Fitting a minibinder to a MarR family regulator

How does a protein grip a surface that mixes small nonpolar side chains with hydroxyl groups and positive charges? It has to cover the greasy spots while leaving each polar group either a partner or access to water. That is the problem at this site on a bacterial DNA-binding MarR family transcriptional regulator, the target of a helical minibinder of 94 residues.

The target sequence is: MTSYTPDDTAAQPAALASHTRSLMGKLRRQLREHSNHATLTQSQISVVLQLEKSGPATVSELARAEHMRSQSMSPIVASLVKEGLVAGTPDEVDGRKTRLILTEAGRKWLETGRSARQDWLSHRIEERLSETERTTFASALDLLTRLVED

The starting binder sequence is: SEEELMEEEEFAFEQIAEAYIAAEQGNLEQAEEIKEESLARIKDERLRGQFKEAMDLFLAKMRQLVAEQGEPDPDDIFDIFQEALELLQERINQ

Backbone model:
């Protein structure tokens, strides 16, 4: 048993901010490493998520939503079509335009990735934290929520 | 204007992607129609020529691929698309 007692310096706003930034960076890296997203780039994943959230879209609409130029969006979309995660359908209003949709494979790919990340973190919490410590962690997450809410 | 040219450049890149999607679905006739309709819409003469060059390369290689393979390998279709996209980008940057 150590005699360590956290001093008041660790609770200062600057110290809390520094420690939070460091831990968030490490956690984000670990979640990425345990994700099924390893075969797609971040830009490709962002497009798949955008289609999941907003539904069918043209290349132009995706470029605008992702704050990218069409020069950059076109190859991203084409690669997702090649992988079978996205498909084109004729636009109902203008049949000459193509609307992009997630395929069943695309939705399954997203669900698998979410499950893998969530499973890892859940197991990590069970492995590293006692029941009492999990309760403390839940309270700390409430505080973090207050920091990121509008 | 510069703003209109930028919009036409974005349109050109979008149309190559549309042609790729049509080709991936086995519809080269649609891909050729996309070329012709896009050429009619691009007003900047230099960009129109650059787009035509990229689309001619895409369609010529796709016709050869279909003649050789019948139902082409999707990786080969994507490679042809990438070549056309790179050609357009190279010409615009010159």
């Amino acid at each position: 048993m150590t005699s360590y007692t956290p001093d008041d310096t660790a609770a200062q706003p600057a110290a809390l901010a520094s420690h939070t930034r460091s831990l968030m960076g490490k956690l984000r890296r670990q979640l990425r490493e345990h994700s099924n997203h390893a075969t797609l780039t971040q830009s490709q994943i962002s497009v798949v998520l955008q289609l999941e959230k907003s539904g069918p879209a043209t290349v132009s609409e995706l470029a605008r939503a992702e704050h990218m130029r069409s020069q950059s969006m076109s190859p991203i979309v084409a690669s997702l079509v090649k992988e079978g995660l996205v498909a084109g359908t004729p636009d109902e209003v203008d049949g000459r335009k193509t609307r992009l949709i997630l395929t069943e494979a695309g939705r399954k790919w997203l669900e698998t990735g979410r499950s893998a990340r969530q499973d890892w973190l859940s197991h990590r919490i069970e492995e590293r934290l006692s029941e009492t410590e999990r309760t403390t962690f839940a309270s700390a997450l409430d505080l973090l929520t207050r920091l990121v809410e509008d | 204007s510069e703003e209109e040219l930028m919009e036409e450049e974005e349109f050109a890149f979008e149309q190559i992607a549309e042609a790729y999607i049509a080709a991936e679905q086995g519809n080269l006739e649609q891909a050729e129609e996309i070329k012709e309709e896009s050429l009619a819409r691009i007003k900047d003469e230099r960009l129109r020529g650059q787009f035509k060059e990229a689309m001619d390369l895409f369609l010529a290689k796709m016709r050869q691929l279909v003649a050789e393979q019948g139902e082409p390998d999707p990786d080969d279709i994507f490679d042809i698309f990438q070549e056309a996209l790179e050609l357009l980008q190279e010409r615009i940057n010159q």

All structures and effects on binding here are computed, so they are plausible guesses rather than measurements.

The binder's first and fourth helices lie against a helical stretch of the target from Ser70 to Lys82, and the first also reaches target Val59, Ser60 and nearby strands. Each candidate is compared with the reference, meaning the best design so far, which is initially the starting binder.

On the binder's first helix, Tyr20 rests against target Ala78 and Val81, while Glu37 on its second helix forms a salt bridge with target Arg96. Is Tyr20Gln/Glu37Trp a favourable change for binding? No, it is predicted to be strongly unfavourable, and the reference stays. The candidate cannot be placed reliably on the target. Losing an aromatic cover over two nonpolar residues could be costly, as could trading a charge pair for a bulky ring, but this pairing cannot separate the effects.

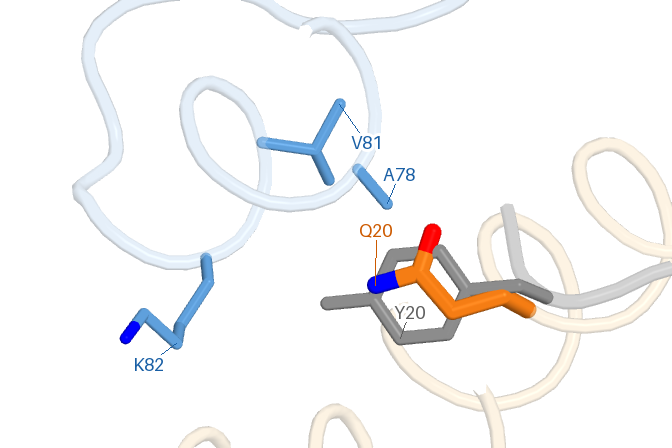
Tyr20Gln is shown near target Ala78, Val81 and Lys82, with the old side chain gray, the new one orange and the target's residues blue. The close-ups each come from a single predicted structure, whose polar contacts are dashed; the text goes by what most predictions agree on, which may be fewer bonds.

Phe78, on the binder's fourth helix, lies across target Ala78, Ser79 and Lys82. Does Phe78Asp make a better binder? No, the prediction is a worse one, so phenylalanine stays. No trustworthy bound arrangement emerges. Aspartate might seem a natural partner for the lysine, but this patch probably needs a broad nonpolar face, and a short carboxylate is expensive to pull out of water.

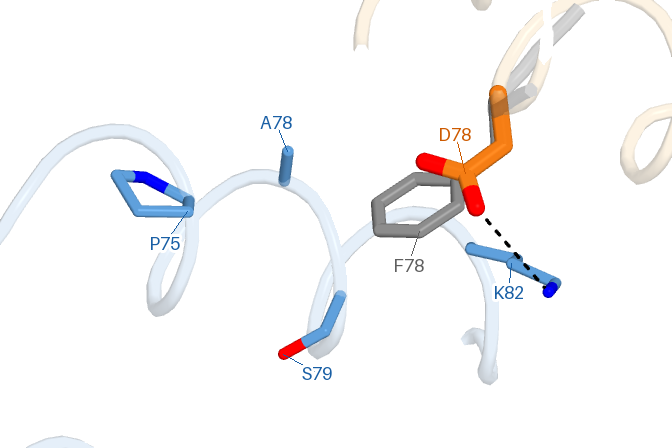
Phe78Asp is shown with target Pro75, Ala78, Ser79 and Lys82.

Further along that helix, binder Leu85 touches target Pro75. Which binds more strongly, Leu85Asn or the reference? Neither, as they look about equivalent in the prediction, and the mutation is left behind. Asparagine only grazes the proline, which suggests that the leucine's contact contributes little.

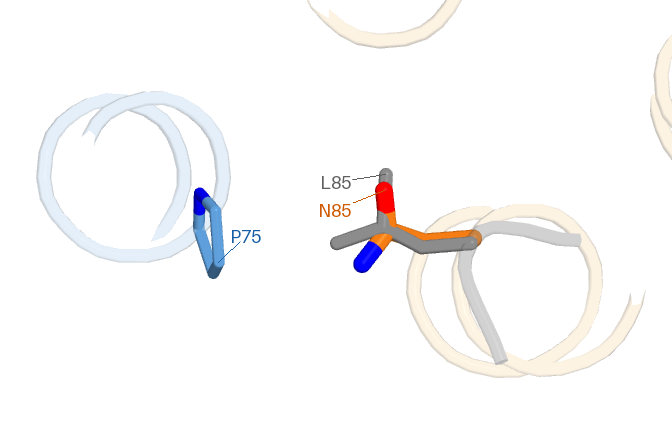
Leu85Asn is shown beside target Pro75.

Leu85Pro replaces the same leucine next to target Pro75. What does it do to the interaction? It loosens the modelled interaction greatly and is dropped. The binder no longer takes up a dependable position. Since asparagine is tolerated, the likely trouble is the backbone: proline lacks the amide hydrogen that a helix uses for hydrogen bonding, and may distort the helix carrying binder Phe78 and Phe81.

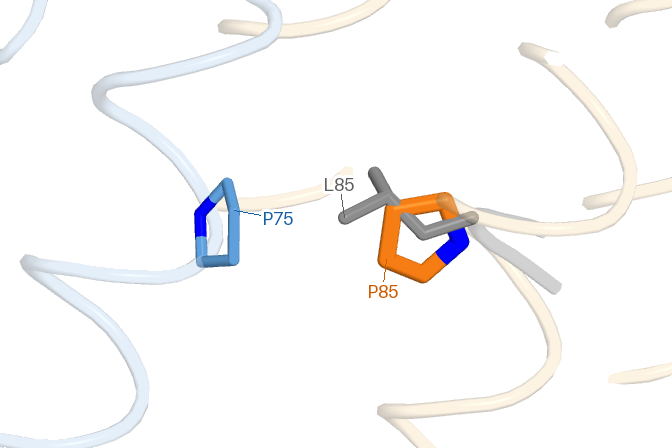
Leu85Pro is shown beside target Pro75.

On the first helix, binder Phe13 leans on target Gln71 and has a backbone hydrogen bond to target Ser74. Could you say whether Phe13Tyr is favourable? Yes, it is predicted to be, and this candidate becomes the reference. Tyrosine keeps both contacts and also reaches target Ser70. Nearby, binder Glu10 gains packing against target Arg69 and hydrogen bonds to Ser70, although binder Glu9 loses its salt bridge to that arginine. A ring with a polar tip probably suits this polar end of the site.

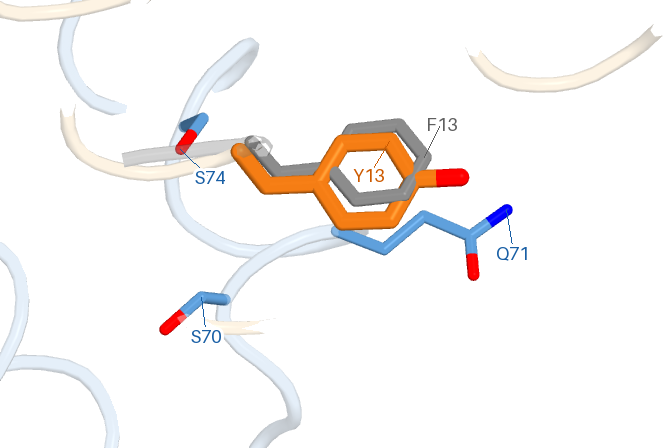
Phe13Tyr is shown with target Ser70, Gln71 and Ser74.

Near the end of the first helix, binder Glu24 sits against the nonpolar target Val81. Does Glu24Leu improve the binder? No, it is computed to make it worse, and glutamate remains. Leucine still meets the valine, and binder Gln89 gains a hydrogen bond to target Gln71. However, packing is lost between binder Tyr20 and target Val81, and between binder Gln25 and target Gly88. The branched side chain may be fitting in at its neighbours' expense.

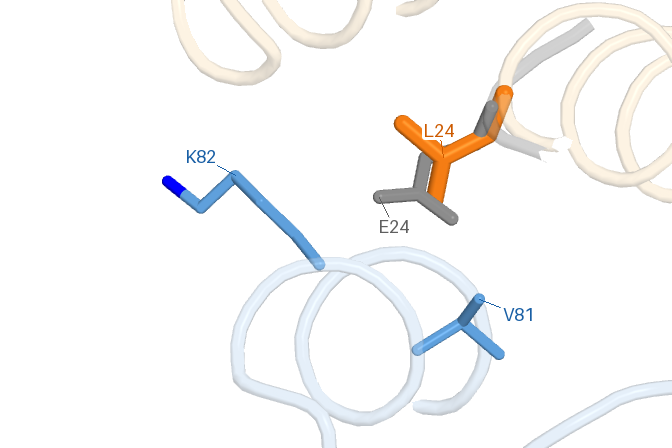
Glu24Leu is shown with target Val81 and Lys82.

Binder Glu10, on the first helix, now nestles against target Arg69 and Ser70, forming a salt bridge with the arginine and hydrogen bonds with the serine's side chain and backbone. How would you rank Glu10Trp against the reference? The reference is expected to bind far more strongly and is retained. The candidate yields no convincing complex. Tryptophan removes the charge and the oxygen acceptors, and its large ring may also crowd this polar spot.

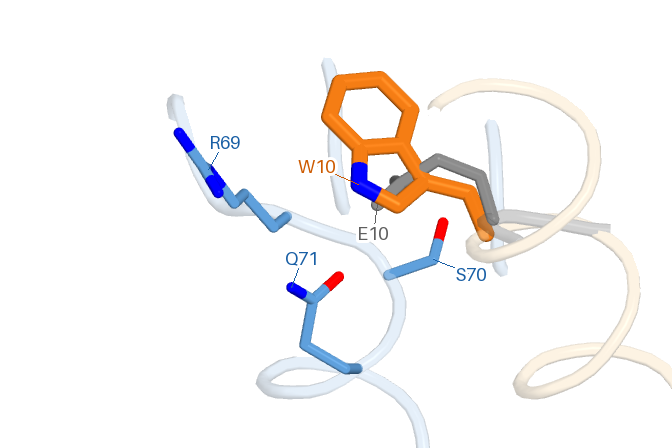
Glu10Trp is shown with target Arg69, Ser70 and Gln71.

Binder Tyr13 contacts target Ser70, Gln71 and Ser74, while Gln25 on the same helix touches target Gly88, in a strand, and hydrogen bonds to its backbone. What does Tyr13Phe/Gln25Glu do to the interaction? It sharply loosens it in the prediction, so neither mutation is kept. Phenylalanine preserves the tyrosine's contacts, but Glu25 loses the hydrogen bond and hardly reaches the glycine. Undoing the earlier tyrosine gain presumably explains part of the drop. The rest may arise because glutamate, unlike glutamine, cannot donate a hydrogen bond to a backbone carbonyl.

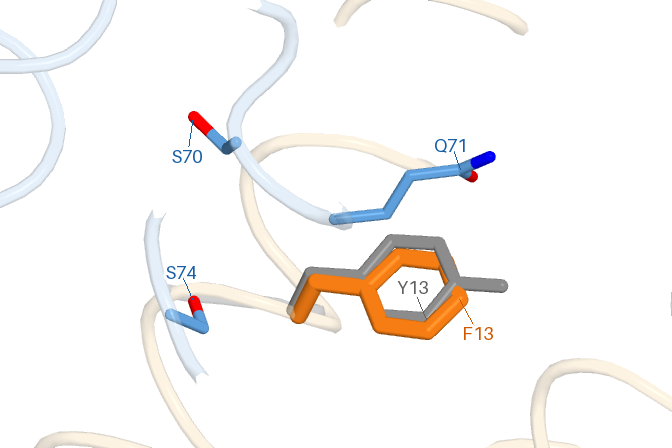
Tyr13Phe is shown with target Ser70, Gln71 and Ser74.

Midway along the first helix's contact face, binder Ala17 rests on target Ser74. Would Ala17Asn be favourable? No, it is predicted to be highly unfavourable, and alanine stays. The bound arrangement becomes uncertain. Asparagine can in principle hydrogen bond with serine, but the two helices probably approach too closely here to admit much more than a methyl group.

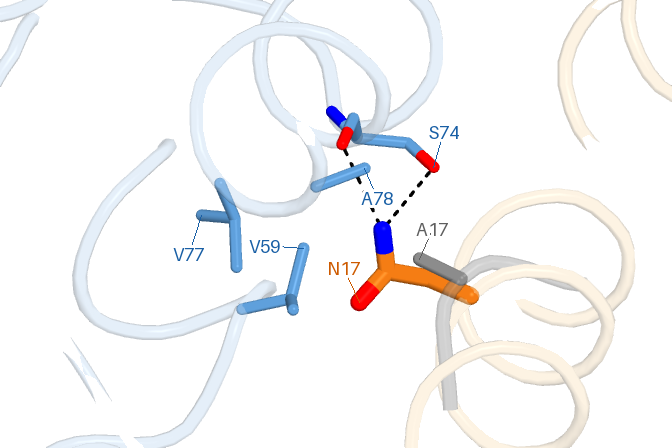
Ala17Asn is shown with target Val59, Ser74, Val77 and Ala78.

In the current reference, Glu37 on the binder's second helix only brushes Arg96 in a target loop. Does Glu37Asp give a better binder? No, predicted binding is hardly different, and the reference stands. The shorter aspartate does form a salt bridge with the arginine. Such a pair at the rim of an interface may earn little, since water already accommodates both charges well.

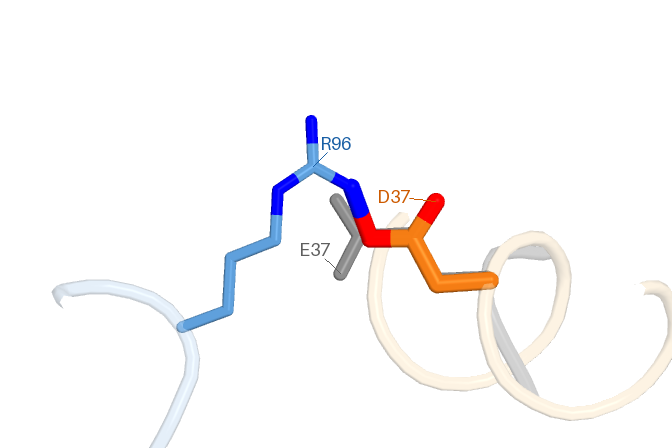
Glu37Asp is shown beside target Arg96.

Binder Glu2, at the beginning of the first helix, has no lasting contact with the target. Which binds more strongly, Glu2Asp or the reference? Neither stands out in the prediction, so glutamate is kept. Aspartate also finds no steady partner, and shortening a side chain away from the interface while preserving its charge presumably changes little.

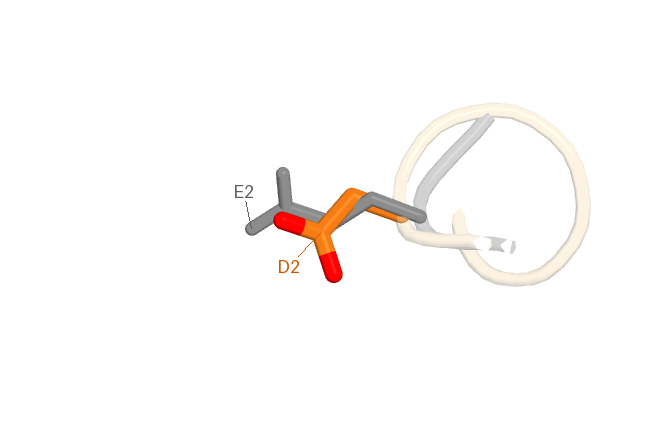
Glu2Asp is shown with no target residue close enough to draw.

Binder Glu10 engages target Arg69 and Ser70, and two turns along the helix, binder Glu18 lies against Thr98 in a target strand. What does Glu10Asp/Glu18Tyr do to the interaction? It tightens the modelled interaction, and both mutations enter the reference. Asp10 keeps the salt bridge and the hydrogen bond to the serine's backbone, though not the one to its side chain. Tyr18 spans target Thr98 and Val59 and hydrogen bonds to the valine's backbone.

The neighbours adjust too. Binder Met6 now touches target Arg69, and binder Glu9 regains its salt bridge there. Binder Glu14 leaves target Ser70 and bonds to the backbone of target Ser60, while binder Gln25 loses its packing against target Gly88. The tyrosine's wider coverage and the closer company around the arginine are both plausible reasons, and neither mutation can be credited alone.

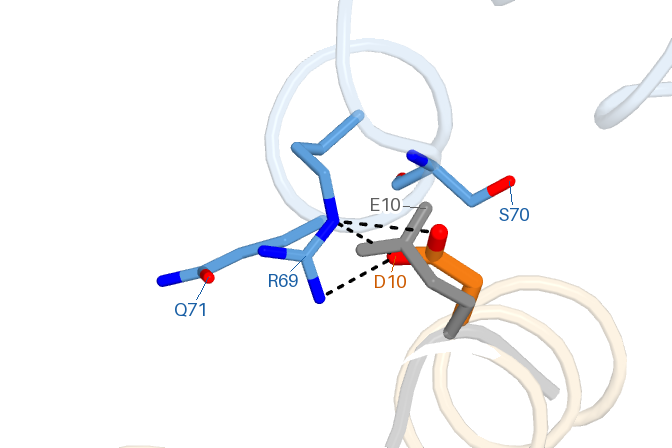
Glu10Asp is shown with target Arg69, Ser70 and Gln71.

In this reference, binder Glu24 makes only glancing contact with target Val81. Is Glu24Met a favourable change? Yes, it is computed to be favourable, and it is carried forward. Methionine settles against the valine, and binder Tyr20 gains a hydrogen bond to the backbone of target Ala78. Leucine is also nonpolar yet fares worse than glutamate, so the advantage may lie in methionine's flexible, unbranched shape. The two are tried in different references, which makes that comparison tentative.

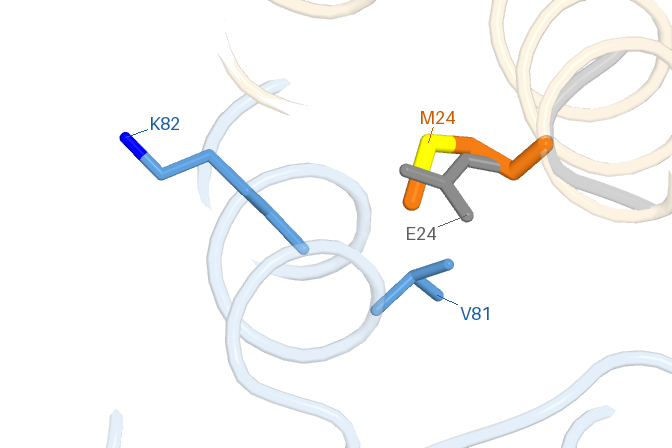
Glu24Met is shown with target Val81 and Lys82.

Ala17Lys puts a long, flexible, charged side chain where the binder's alanine meets target Ser74. Does it make a better binder? No, a far worse one is predicted, and the mutation is discarded. As with asparagine, no reliable placement is found. Two quite different larger residues both fare badly, which points to a lack of room, perhaps compounded by the cost of burying a polar group.

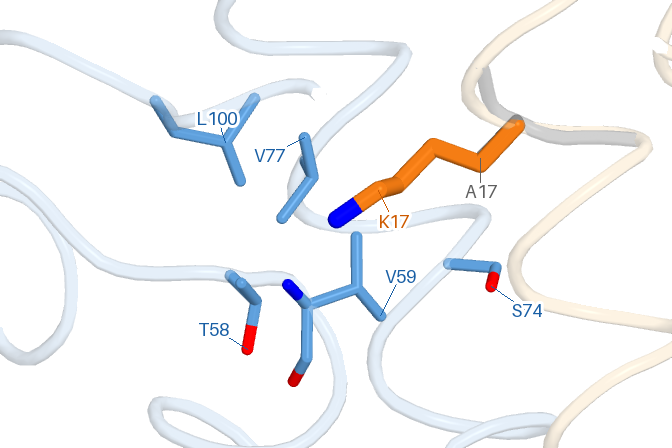
Ala17Lys is laid onto the earlier design's pose, with target Thr58, Val59, Ser74, Val77 and Leu100.

Binder Phe78 still covers target Ala78, Ser79 and Lys82 from the fourth helix. How does Phe78Tyr rank against the reference? Their predicted binding is about equal, and phenylalanine stays. Tyrosine covers the same residues. Taken with the aspartate result, this suggests that the ring does the work and an added hydroxyl is merely tolerated.

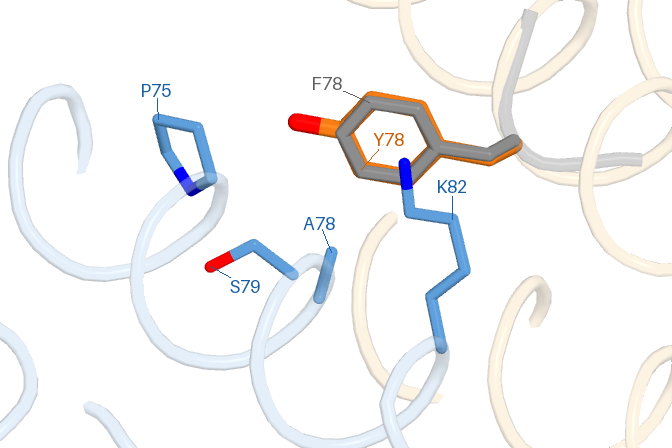
Phe78Tyr is shown with target Pro75, Ala78, Ser79 and Lys82.

The best design of the series carries Glu10Asp/Phe13Tyr/Glu18Tyr/Glu24Met. It ranks far above the starting binder in predicted binding, and its interface is modelled with confidence.

Its sequence is: SEEELMEEEDFAYEQIAYAYIAAMQGNLEQAEEIKEESLARIKDERLRGQFKEAMDLFLAKMRQLVAEQGEPDPDDIFDIFQEALELLQERINQ

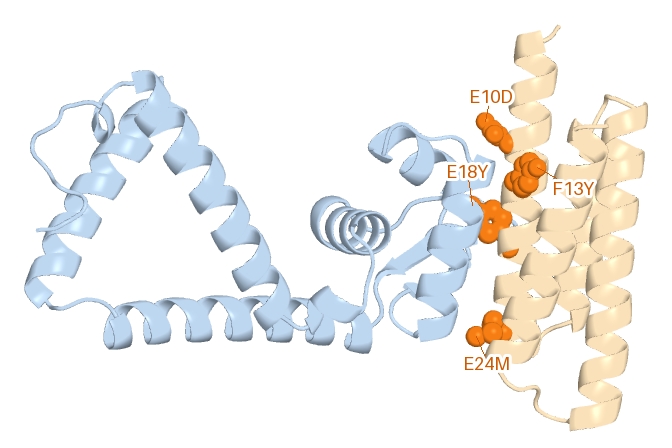
The whole final complex is shown with the target pale blue, the binder pale orange and the side chains that differ from the start as orange spheres.

What, then, does this target want from a binder? The predictions favour a first helix whose chemistry changes along its length. Near target Arg69 and Ser70, they favour an acid at binder position 10, supported by Glu9, and tyrosine over phenylalanine at 13. In the middle, binder Ala17 stays small against target Ser74, while binder Glu14 and Tyr18 bond to the backbone at target Ser60 and Val59, though Tyr18 is tested only alongside Asp10. At the far end, binder Tyr20, Ile21 and a flexible Met24 surround target Val81, and binder Gln25 offers an amide to the backbone of target Gly88.

On the fourth helix, the predictions favour an aromatic ring at binder position 78. It is flanked in the model by binder Asp75, paired with target Lys82, and binder Phe81, over target Pro75 and Ala78. There is some freedom at binder positions 2 and 37, which accept aspartate, and at 85, which accepts asparagine. The changes to the binder that they disfavour are larger polar residues at 17, tryptophan at 10, leucine at 24, aspartate at 78 and proline at 85. Glutamate at 25 and the pair Tyr20Gln/Glu37Trp also look best avoided, on the less direct evidence of combined mutations.